# Questions at a tryptophan: a minibinder for a MerR-family regulator

An exposed tryptophan on a helix is the landmark of this site. Around it lie a phenylalanine in a nearby loop, a strip of methionine, cysteine and valine, and several acidic side chains. The target is a DNA-binding transcriptional MerR regulator from Bacillota, and the sequence shown may be one domain of it. The binder is a minibinder of 63 residues. Structures and effects alike are computed here, not measured at the bench.

Target sequence: MHDTIAQASKKTGISIHTLRYYDREGLLPFIERSANGNRLFNETDYEWITVLQCLKNTGMPLKQIRTYMDWCMQGDATLKKRLALFQAQKNVIEGQLKELENYQRIVEYKINYLKGRINGTEVKSLSRF

Starting binder sequence: MKTKEQKFNLAFELFNDLRFFLVIEGVSPEDIEKYYERFVSEFFKGNKQDIKEYKEFVKKKAQ

The two are predicted to dock like this:
Amino acid sequence: MHDTIAQASKKTGISIHTLRYYDREGLLPFIERSANGNRLFNETDYEWITVLQCLKNTGMPLKQIRTYMDWCMQGDATLKKRLALFQAQKNVIEGQLKELENYQRIVEYKINYLKGRINGTEVKSLSRF
Amino acid sequence: MKTKEQKFNLAFELFNDLRFFLVIEGVSPEDIEKYYERFVSEFFKGNKQDIKEYKEFVKKKAQ
Repeated sequence: MHDTIAQASKKTGISIHTLRYYDREGLLPFIERSANGNRLFNETDYEWITVLQCLKNTGMPLKQIRTYMDWCMQGDATLKKRLALFQAQKNVIEGQLKELENYQRIVEYKINYLKGRINGTEVKSLSRF
Repeated sequence: MKTKEQKFNLAFELFNDLRFFLVIEGVSPEDIEKYYERFVSEFFKGNKQDIKEYKEFVKKKAQ
């Protein structure tokens, strides 16, 4: 059970160019090649791509994800480094949550303002945003 | 070129991540064990010697 890069692109929704880039940067550690040099994707590669995408979506740069993989390969000696990495990433995510909360307040203001205009009641208190 | 130990360490961490996702989704411990056996088989391409050595590697980590 193995797929071409074109099939992998369709399954993951990730462009062929991006999958090649991931492989070139060492981010696809399990990828194999056919006798003709073509990349072959199996289920383990897709499971890793899922993990890779989760880390990327937390805002972790690809270079940092590559470093994390090297630390994993080194075994338990790197546990404190990996902990520090995720403690830092937690702080990044907490900052993003606060920012989204501010955007939510702006959207709620606009909703209330428009409801007031529709019902003939004006709401002016936050117009200076 | 990855060493056998590097591949074992990476496989171990990958499944720990996958187990976490399965637990969050409410998958039973029995079904998680079935996923583990499938994962190990796929990761080592059904190579019985590599699978045996990997399982011993994991046991040593628990000791």

The tryptophan is the target's Trp48, and the loop phenylalanine is its Phe30. In the starting model, the binder's first helix lies across this patch: Leu10 meets Phe30, Leu14 meets Trp48, Asp17 meets Val51 and Phe21 meets Cys54. Near the start of that helix, Asn9 hydrogen-bonds to the backbone of the target's Met73. The binder's second helix and the loop after it reach the target's Glu43, Thr44 and Glu32.

Each design below is judged against the reference, meaning the best design so far. A design that improves on it becomes the new reference, and otherwise its swaps are dropped.

## 1. Leu14Phe with Glu42Asn

Leu14, in the middle of the binder's first helix, rests on the target's Trp48. Glu42, on the second helix, lies against the target's Glu43. Judge the Leu14Phe, Glu42Asn variant: does binding to the target drop?

Result: No, it is predicted to climb, by a plain margin, and both swaps carry forward. Phe14 now reaches Phe30, Glu47, Trp48 and Val51, while Asn42 only grazes Glu43 and Thr44. A larger aromatic probably suits this greasy patch, and removing one of two neighbouring negative charges may also help. The pair is tested together, so neither swap can claim the gain.

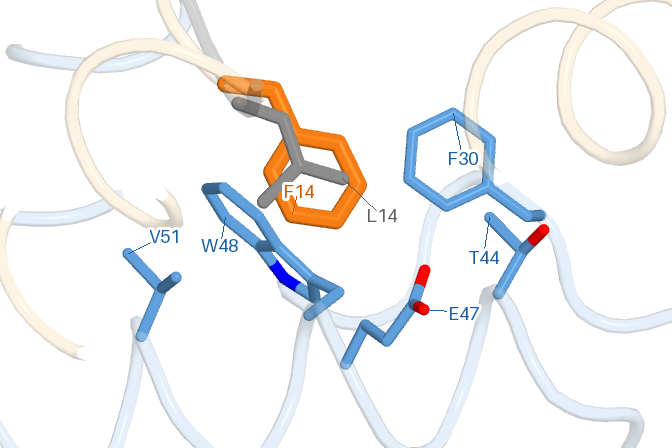
Close-up of Leu14Phe, with the old side chain in gray, the new one in orange and the target's Phe30, Thr44, Glu47, Trp48 and Val51 in blue. Each close-up shows one of several predicted models, with close polar atoms joined by dashes; a bond that most other predictions lack is treated as absent in the text.

## 2. Leu18Trp with Phe21Tyr and Phe43Asn

Further along the first helix, Leu18 touches the target's Glu47 and Val51, and Phe21 touches Cys54. Phe43, on the second helix, leans on Phe30. Is binding gained or reduced with Leu18Trp, Phe21Tyr and Phe43Asn?

Result: Neither; predicted binding is about unchanged, and the reference stays. Trp18 and Tyr21 keep the old contacts and add Thr50, and Asn43 still meets Phe30. The broadly preserved contacts fit a level outcome, though opposing effects could be hidden among three swaps.

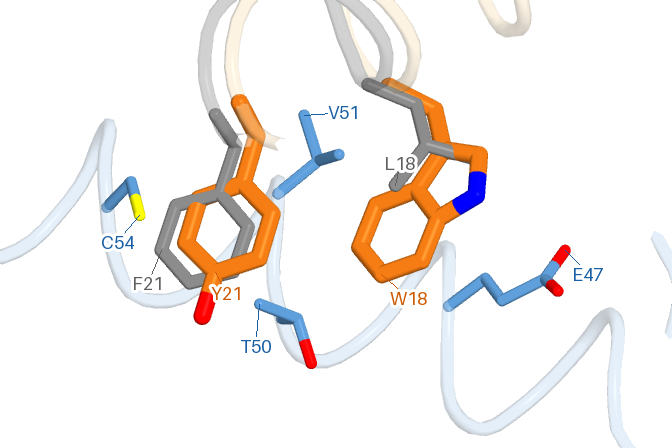
Close-up of Leu18Trp and Phe21Tyr beside the target's Glu47, Thr50, Val51 and Cys54.

## 3. Gln6Asp with Phe14Tyr

Gln6, near the start of the first helix, lies against the target's Met73. Phe14 covers Phe30, Glu47, Trp48 and Val51. Does the combination of Gln6Asp and Phe14Tyr hurt the binder's binding?

Result: Yes, it is predicted to hurt binding, and by a large margin, so the reference stays. The model gives no trustworthy placement for this design, which leaves no new contacts to read. One possible reason is polarity: the swaps bring a charge beside a methionine and a hydroxyl to a mostly greasy patch. Which of them matters more is not resolved.

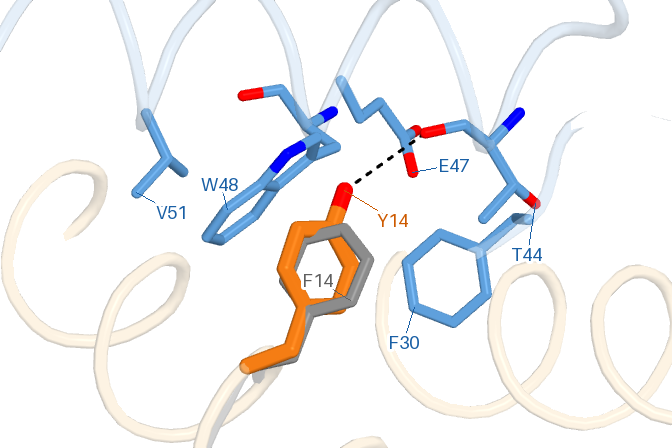
Close-up of Phe14Tyr with the target's Phe30, Thr44, Glu47, Trp48 and Val51.

## 4. Asn42Pro with Phe43Trp

These neighbours sit on the binder's second helix. Asn42 makes only light contact with the target's Glu43 and Thr44, and Phe43 rests on Phe30. Does the Asn42Pro, Phe43Trp pair disrupt the binder's association with the target?

Result: Yes, association is predicted to be strongly disrupted, and the reference stays. Again the model settles on no reliable pose. Proline commonly disturbs a helix, so it is a reasonable suspect, but tryptophan arrives with it and the two effects cannot be separated.

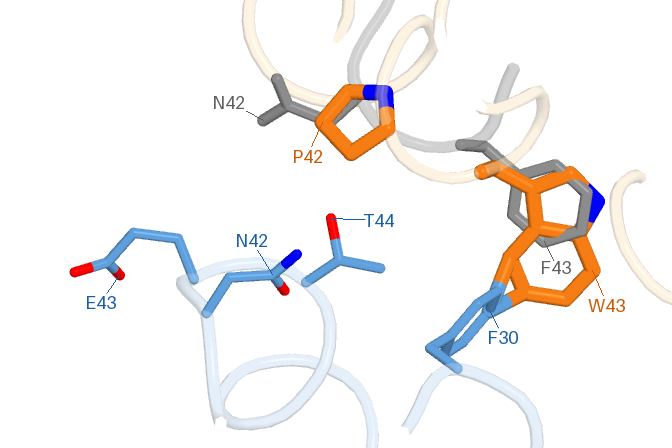
Close-up of Phe43Trp and Asn42Pro near the target's Phe30, Asn42, Glu43 and Thr44.

## 5. Leu10Phe with Tyr35His

Leu10, one turn before Phe14 on the first helix, touches the target's Phe30 and Met73. Tyr35, on the second helix, has no lasting contact with the target. My supervisor asked me to check this, so I would be grateful for your help: is the Leu10Phe, Tyr35His version a better binder than the reference?

Result: Yes, it's predicted to be the better binder, by a large margin, and both swaps carry forward. Phe10 now spans Pro29, Phe30, Trp48, Met69 and Met73, and His35 hydrogen-bonds to Glu47. The wider aromatic surface probably helps among these nonpolar residues. The histidine's new bond may contribute too, and this design does not divide the credit.

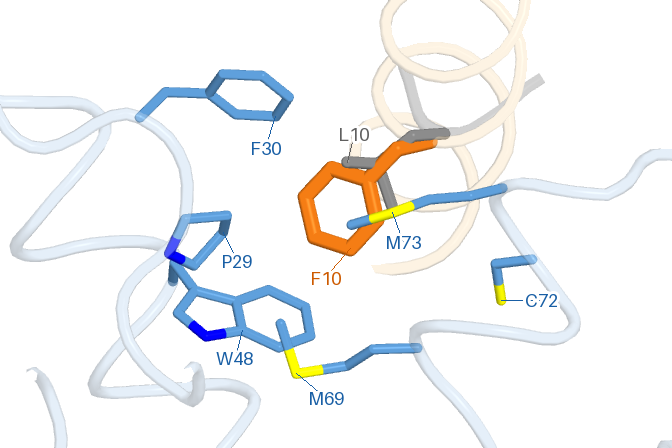
Close-up of Leu10Phe with the target's Pro29, Phe30, Trp48, Met69, Cys72 and Met73.

## 6. Phe10Leu with Asn42Asp

Phe10 now spans Pro29, Phe30, Trp48, Met69 and Met73 on the target. The binder's Asn42 forms a hydrogen bond to Glu43, and its backbone forms another to the target's own Asn42. Judge the Phe10Leu, Asn42Asp variant: does binding to the target drop?

Result: Yes, it is predicted to drop a long way, and the reference stays. Leu10 keeps Pro29, Phe30 and Met73 but loses Trp48 and Met69. Asp42 bonds to Thr44 instead of Glu43. The smaller side chain covers less of the patch, a likely part of the loss, while a negative charge near Glu43 may add to it.

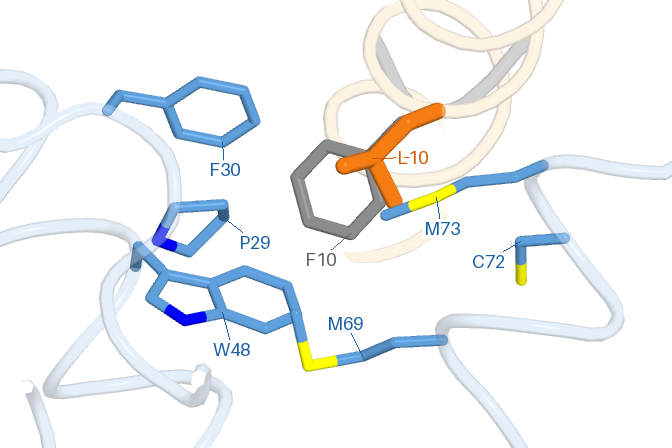
Close-up of Phe10Leu with the target's Pro29, Phe30, Trp48, Met69, Cys72 and Met73.

## 7. Leu18Tyr with Asn42Phe and Lys61Leu

In the reference, Leu18 touches the target's Glu47, and Asn42 holds its bonds to Glu43 and to the target's Asn42. Lys61, on the binder's third helix, forms a salt bridge with Asp76. Is binding gained or reduced with Leu18Tyr, Asn42Phe and Lys61Leu?

Result: Reduced, by a plain margin in the prediction, and the reference stays. Tyr18 gains Thr50 and Val51, yet Phe42 merely lies against Glu43, and Leu61 has no stable partner. The hydrogen bond from His35 to Glu47 also disappears. Lost polar and charged contacts are a plausible reason, without showing which swap costs most.

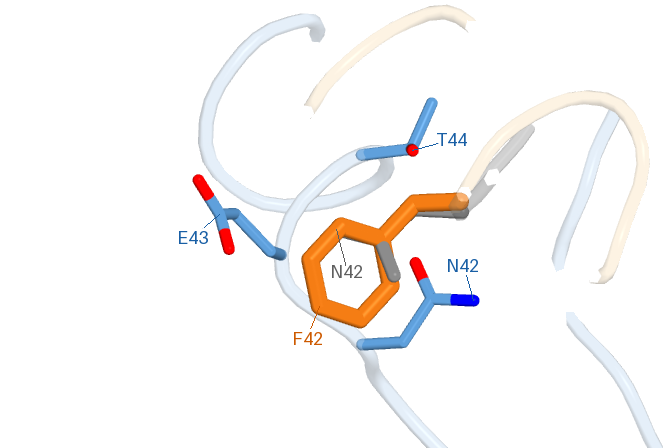
Close-up of Asn42Phe with the target's Asn42, Glu43 and Thr44.

## 8. Gln6Leu with Lys7Met and Phe14Leu

All three positions are on the first helix. Gln6 touches the target's Met73, Lys7 touches Phe30, and Phe14 covers Thr44, Glu47, Trp48 and Val51. Does the combination of Gln6Leu, Lys7Met and Phe14Leu hurt the binder's binding?

Result: Yes, it is predicted to hurt binding badly, and the reference stays. Leu6 and Met7 keep their predecessors' contacts, but Leu14 retains only Trp48 and Val51. The reduced coverage at position 14 is a likely contributor, though three swaps made together cannot prove it.

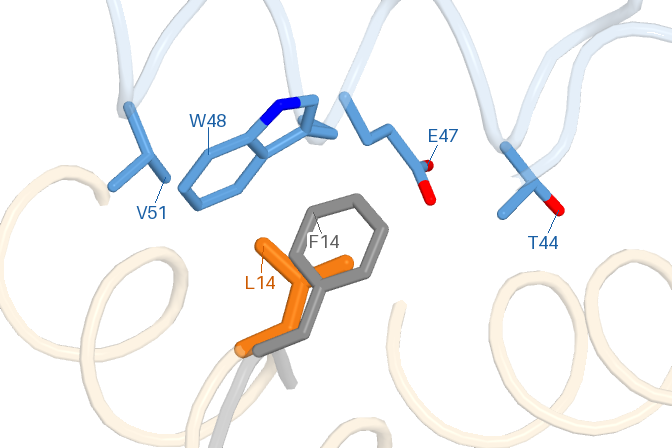
Close-up of Phe14Leu with the target's Thr44, Glu47, Trp48 and Val51.

## 9. Lys7Leu with Phe14Tyr

Lys7 lies along the target's Phe30, and Phe14 still covers Thr44, Glu47, Trp48 and Val51. Does the Lys7Leu, Phe14Tyr pair disrupt the binder's association with the target?

Result: Yes, association is predicted to be severely disrupted, and the reference stays. No dependable pose emerges, so the new contacts are unknown. Tyrosine nearly matches phenylalanine in size but adds a polar hydroxyl, which may be unwelcome here. The loss of the lysine's charge is an alternative this design cannot exclude.

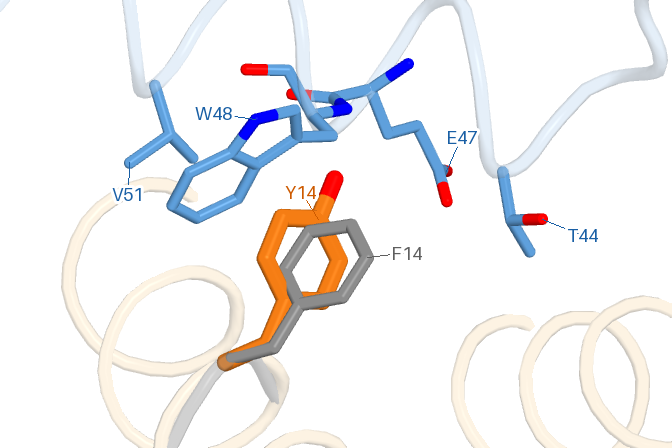
Close-up of Phe14Tyr, the variant laid onto the earlier design's pose, with the target's Thr44, Glu47, Trp48 and Val51.

## 10. Met1Ile with Phe21Leu

Met1 is at the binder's free end and has no stable contact with the target. Phe21, late in the first helix, touches Val51 and Cys54. My supervisor asked me to check this one too: is the Met1Ile, Phe21Leu version a better binder than the reference?

Result: No, they're predicted to be about on par, so the reference stays. Leu21 meets the same Val51 and Cys54, and Ile1 remains uninvolved. A nonpolar side chain of either size seems to serve at position 21.

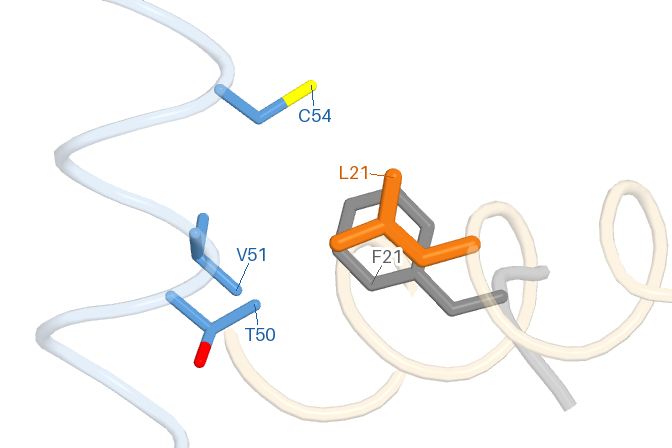
Close-up of Phe21Leu with the target's Thr50, Val51 and Cys54.

## 11. Asp17Glu with Phe43Tyr

Asp17, on the first helix, lies against the target's Val51, and Phe43 rests on Phe30. Judge the Asp17Glu, Phe43Tyr variant: does binding to the target drop?

Result: No, it is predicted to hold about steady, and the reference stays. Glu17 keeps Val51 and adds a hydrogen bond to Tyr68, while Tyr43 still rests on Phe30. Both swaps are conservative, in charge at one position and in aromatic character at the other, which fits the level result.

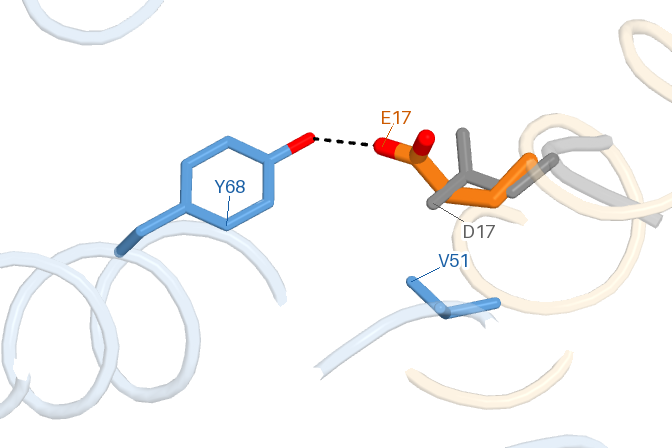
Close-up of Asp17Glu with the target's Val51 and Tyr68.

## 12. Asn9Ile with Lys45Tyr

The side chain of Asn9 hydrogen-bonds to the backbone of the target's Met73 and also touches Gly75. Lys45, in the loop after the second helix, hydrogen-bonds to the backbone of Phe30 and lies against Glu32. Is binding gained or reduced with Asn9Ile and Lys45Tyr?

Result: Reduced, and by a large margin in the prediction, so the reference stays. The model has no reliable pose to inspect. Isoleucine's side chain cannot hydrogen-bond, and tyrosine lacks lysine's positive charge beside an acidic residue, so either swap could plausibly do harm.

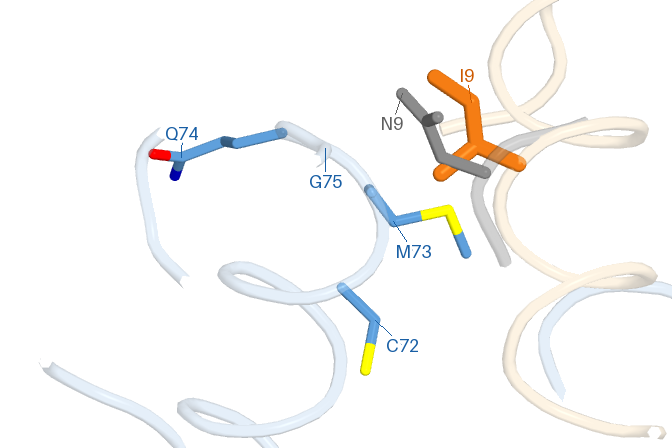
Close-up of Asn9Ile with the target's Cys72, Met73, Gln74 and Gly75.

## 13. Glu5Lys with Asp17Ala

Glu5, near the start of the first helix, only brushes the target's Met73. Asp17 lies against Val51. Does the combination of Glu5Lys and Asp17Ala hurt the binder's binding?

Result: No, binding is predicted to be essentially unchanged, and the reference stays. Lys5 brushes Met73 just as lightly, and Ala17 still reaches Val51. The charge of Asp17 therefore appears dispensable, unless the swap at position 5 masks a small effect.

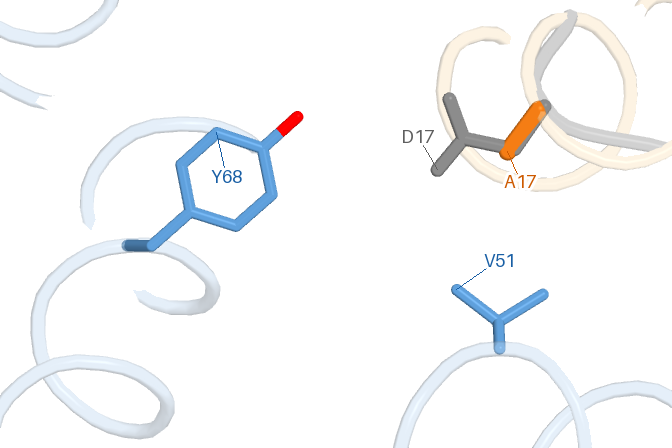
Close-up of Asp17Ala with the target's Val51 and Tyr68.

## 14. Lys7Arg with Asp17Ser

Lys7 lies along the target's Phe30, and Asp17 again starts against Val51. Does the Lys7Arg, Asp17Ser pair disrupt the binder's association with the target?

Result: No, association is predicted to be largely unaffected, and the reference stays. Arg7 still covers Phe30, and Ser17 still meets Val51. Arginine preserves the positive charge at position 7, and a small polar residue seems acceptable at position 17.

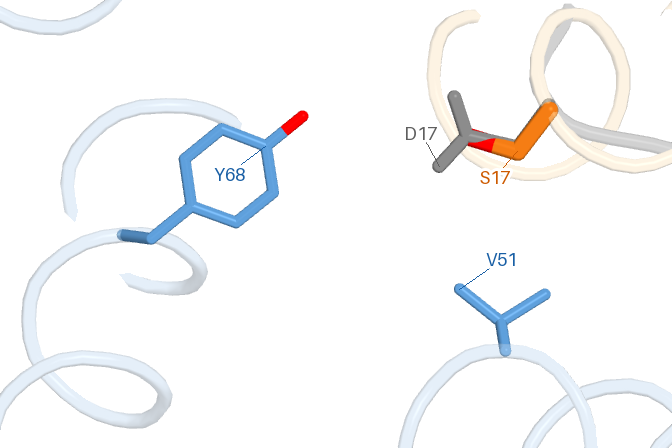
Close-up of Asp17Ser with the target's Val51 and Tyr68.

## 15. Asn9Ile with His35Tyr and Asn42Leu

Asn9 holds the backbone of the target's Met73, His35 hydrogen-bonds to Glu47, and Asn42 bonds to Glu43 and, through its backbone, to the target's Asn42. The same request comes from my supervisor: is the Asn9Ile, His35Tyr, Asn42Leu version a better binder than the reference?

Result: No, it's predicted to be a much poorer binder, and the reference stays. With no dependable pose, the surviving contacts cannot be listed. Asn9Ile and Asn42Leu both remove side chains able to hydrogen-bond, a likely weakness, but the share owed to each of the three swaps is unknown.

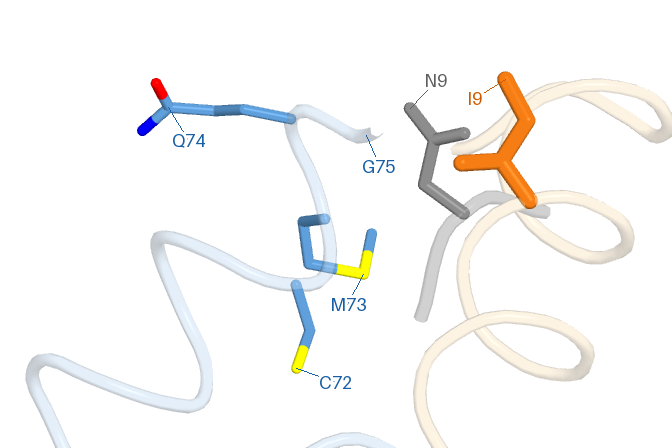
Close-up of Asn9Ile with the target's Cys72, Met73, Gln74 and Gly75.

## 16. Phe39Val with Asn42Glu

Phe39, on the second helix, rests on the target's Thr44. Asn42, a turn later, has its bonds to Glu43 and the target's Asn42. Judge the Phe39Val, Asn42Glu variant: does binding to the target drop?

Result: Yes, it is predicted to drop by a plain margin, and the reference stays. Val39 makes only slight contact with Thr44 and Glu47. Glu42 lies against Glu43 without either hydrogen bond. Less bulk at one position and like charges at the other may both contribute.

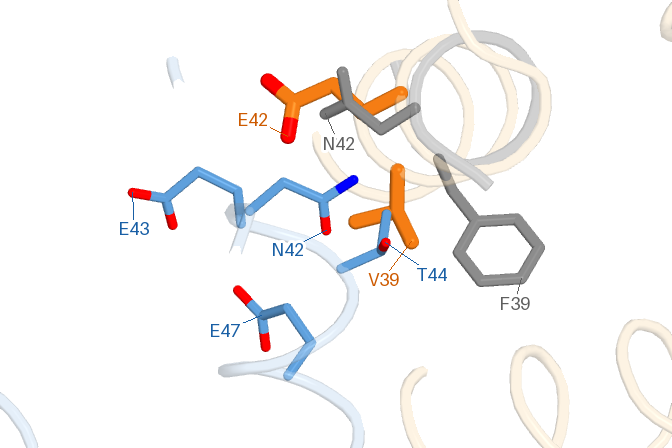
Close-up of Asn42Glu and Phe39Val with the target's Asn42, Glu43, Thr44 and Glu47.

## 17. Leu22Met with Tyr36Phe and Lys45Arg

Leu22 and Tyr36, on the first and second helices, have no stable contact with the target. Lys45 hydrogen-bonds to the backbone of Phe30 and lies against Glu32. Is binding gained or reduced with Leu22Met, Tyr36Phe and Lys45Arg?

Result: Gained, by a plain margin in the prediction, and all three swaps carry forward. Arg45 keeps the earlier contacts and adds salt bridges with Glu32 and Asp45, plus a hydrogen bond to the target's Asn42. Met22 and Phe36 still touch nothing on the target. Positive charge suits this acidic corner, so the arginine may contribute, but no design here tests it alone.

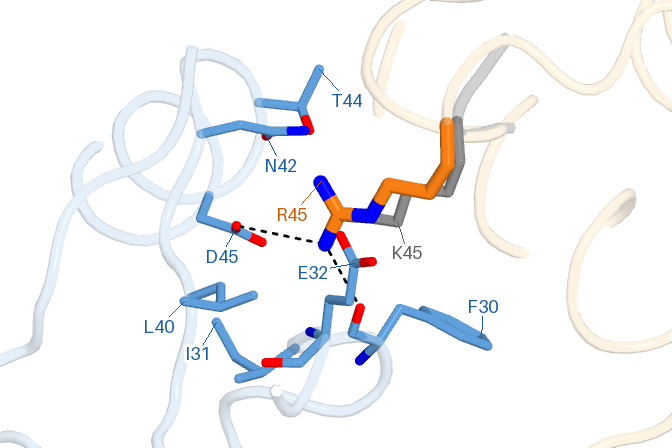
Close-up of Lys45Arg with the target's Phe30, Ile31, Glu32, Leu40, Asn42, Thr44 and Asp45.

## 18. Glu5Lys with Arg45Gln

Glu5 still only brushes the target's Met73. Arg45 has its salt bridges with Glu32 and Asp45, and its hydrogen bonds to Asn42 and the backbone of Phe30. Does the combination of Glu5Lys and Arg45Gln hurt the binder's binding?

Result: No, binding is predicted to be about unchanged, and the reference stays. Gln45 loses both salt bridges, touches Glu32 and hydrogen-bonds to the target's His2. The contacts alone do not explain why so little changes; perhaps the arginine's charge matters less than its contacts suggest.

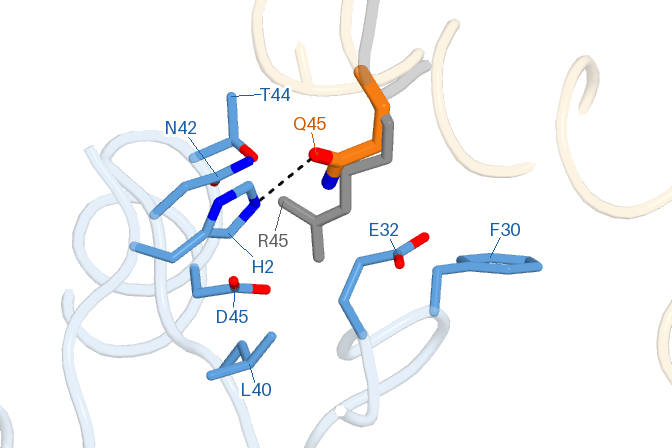
Close-up of Arg45Gln with the target's His2, Phe30, Glu32, Leu40, Asn42, Thr44 and Asp45.

## The best design

The design from question 17 is the overall best, and it is predicted to be far better than the start. It carries Leu10Phe, Leu14Phe, Leu22Met, Tyr35His, Tyr36Phe, Glu42Asn and Lys45Arg.

Final binder sequence: MKTKEQKFNFAFEFFNDLRFFMVIEGVSPEDIEKHFERFVSNFFRGNKQDIKEYKEFVKKKAQ

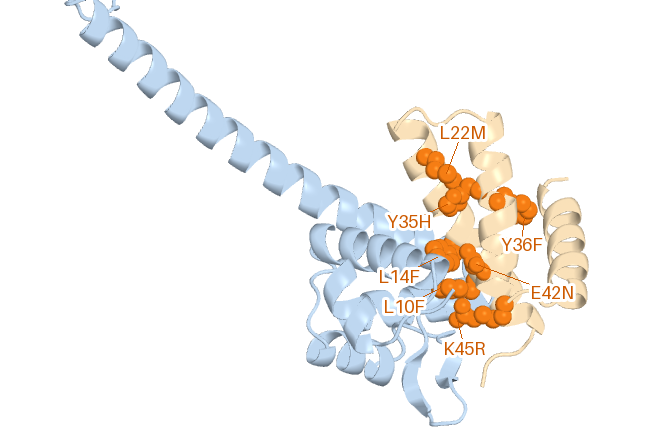
The whole final complex, with the target in pale blue, the binder in pale orange and the side chains that differ from the start as orange spheres.

## What does this target want from a binder?

The predictions favor a first helix that presents phenylalanine at positions 10 and 14 to the patch around the target's Phe30, Trp48 and Val51. Phenylalanine arrives at each position in a design that improves, and every design that removes it falls far behind. Leucine is disfavored at both positions and tyrosine at 14, although other swaps always come along.

Polar contacts frame that patch. Asn9 is worth keeping for its bond to the backbone of Met73, since both designs with isoleucine there fare far worse in company with other swaps. At position 42, asparagine is the safest choice: acidic, nonpolar and proline replacements all appear in weaker designs, never alone. His35, with its bond to Glu47, and Lys61, with its salt bridge to Asp76, are reasonable to retain on thinner evidence.

Position 45 faces acidic residues. Arginine appears in the best design, but glutamine comes out level, so a positive charge looks suitable without being proven essential. Tyrosine there is doubtful, having been tried only beside Asn9Ile.

Other positions are more forgiving. Position 17 accepts aspartate, glutamate, alanine or serine, and position 21 accepts phenylalanine, leucine or tyrosine, with little predicted change. Position 43 tolerates tyrosine or asparagine, while its tryptophan was tried only next to a proline. Arginine can replace lysine at position 7, and position 5 accepts either charge.

The main things to avoid, then, are shrinking or adding polarity to the aromatic pair, giving up the hydrogen bond from Asn9, and placing proline or negative charge at position 42 near Glu43. All of this is what the models favor, and only an experiment can show whether any of these designs binds.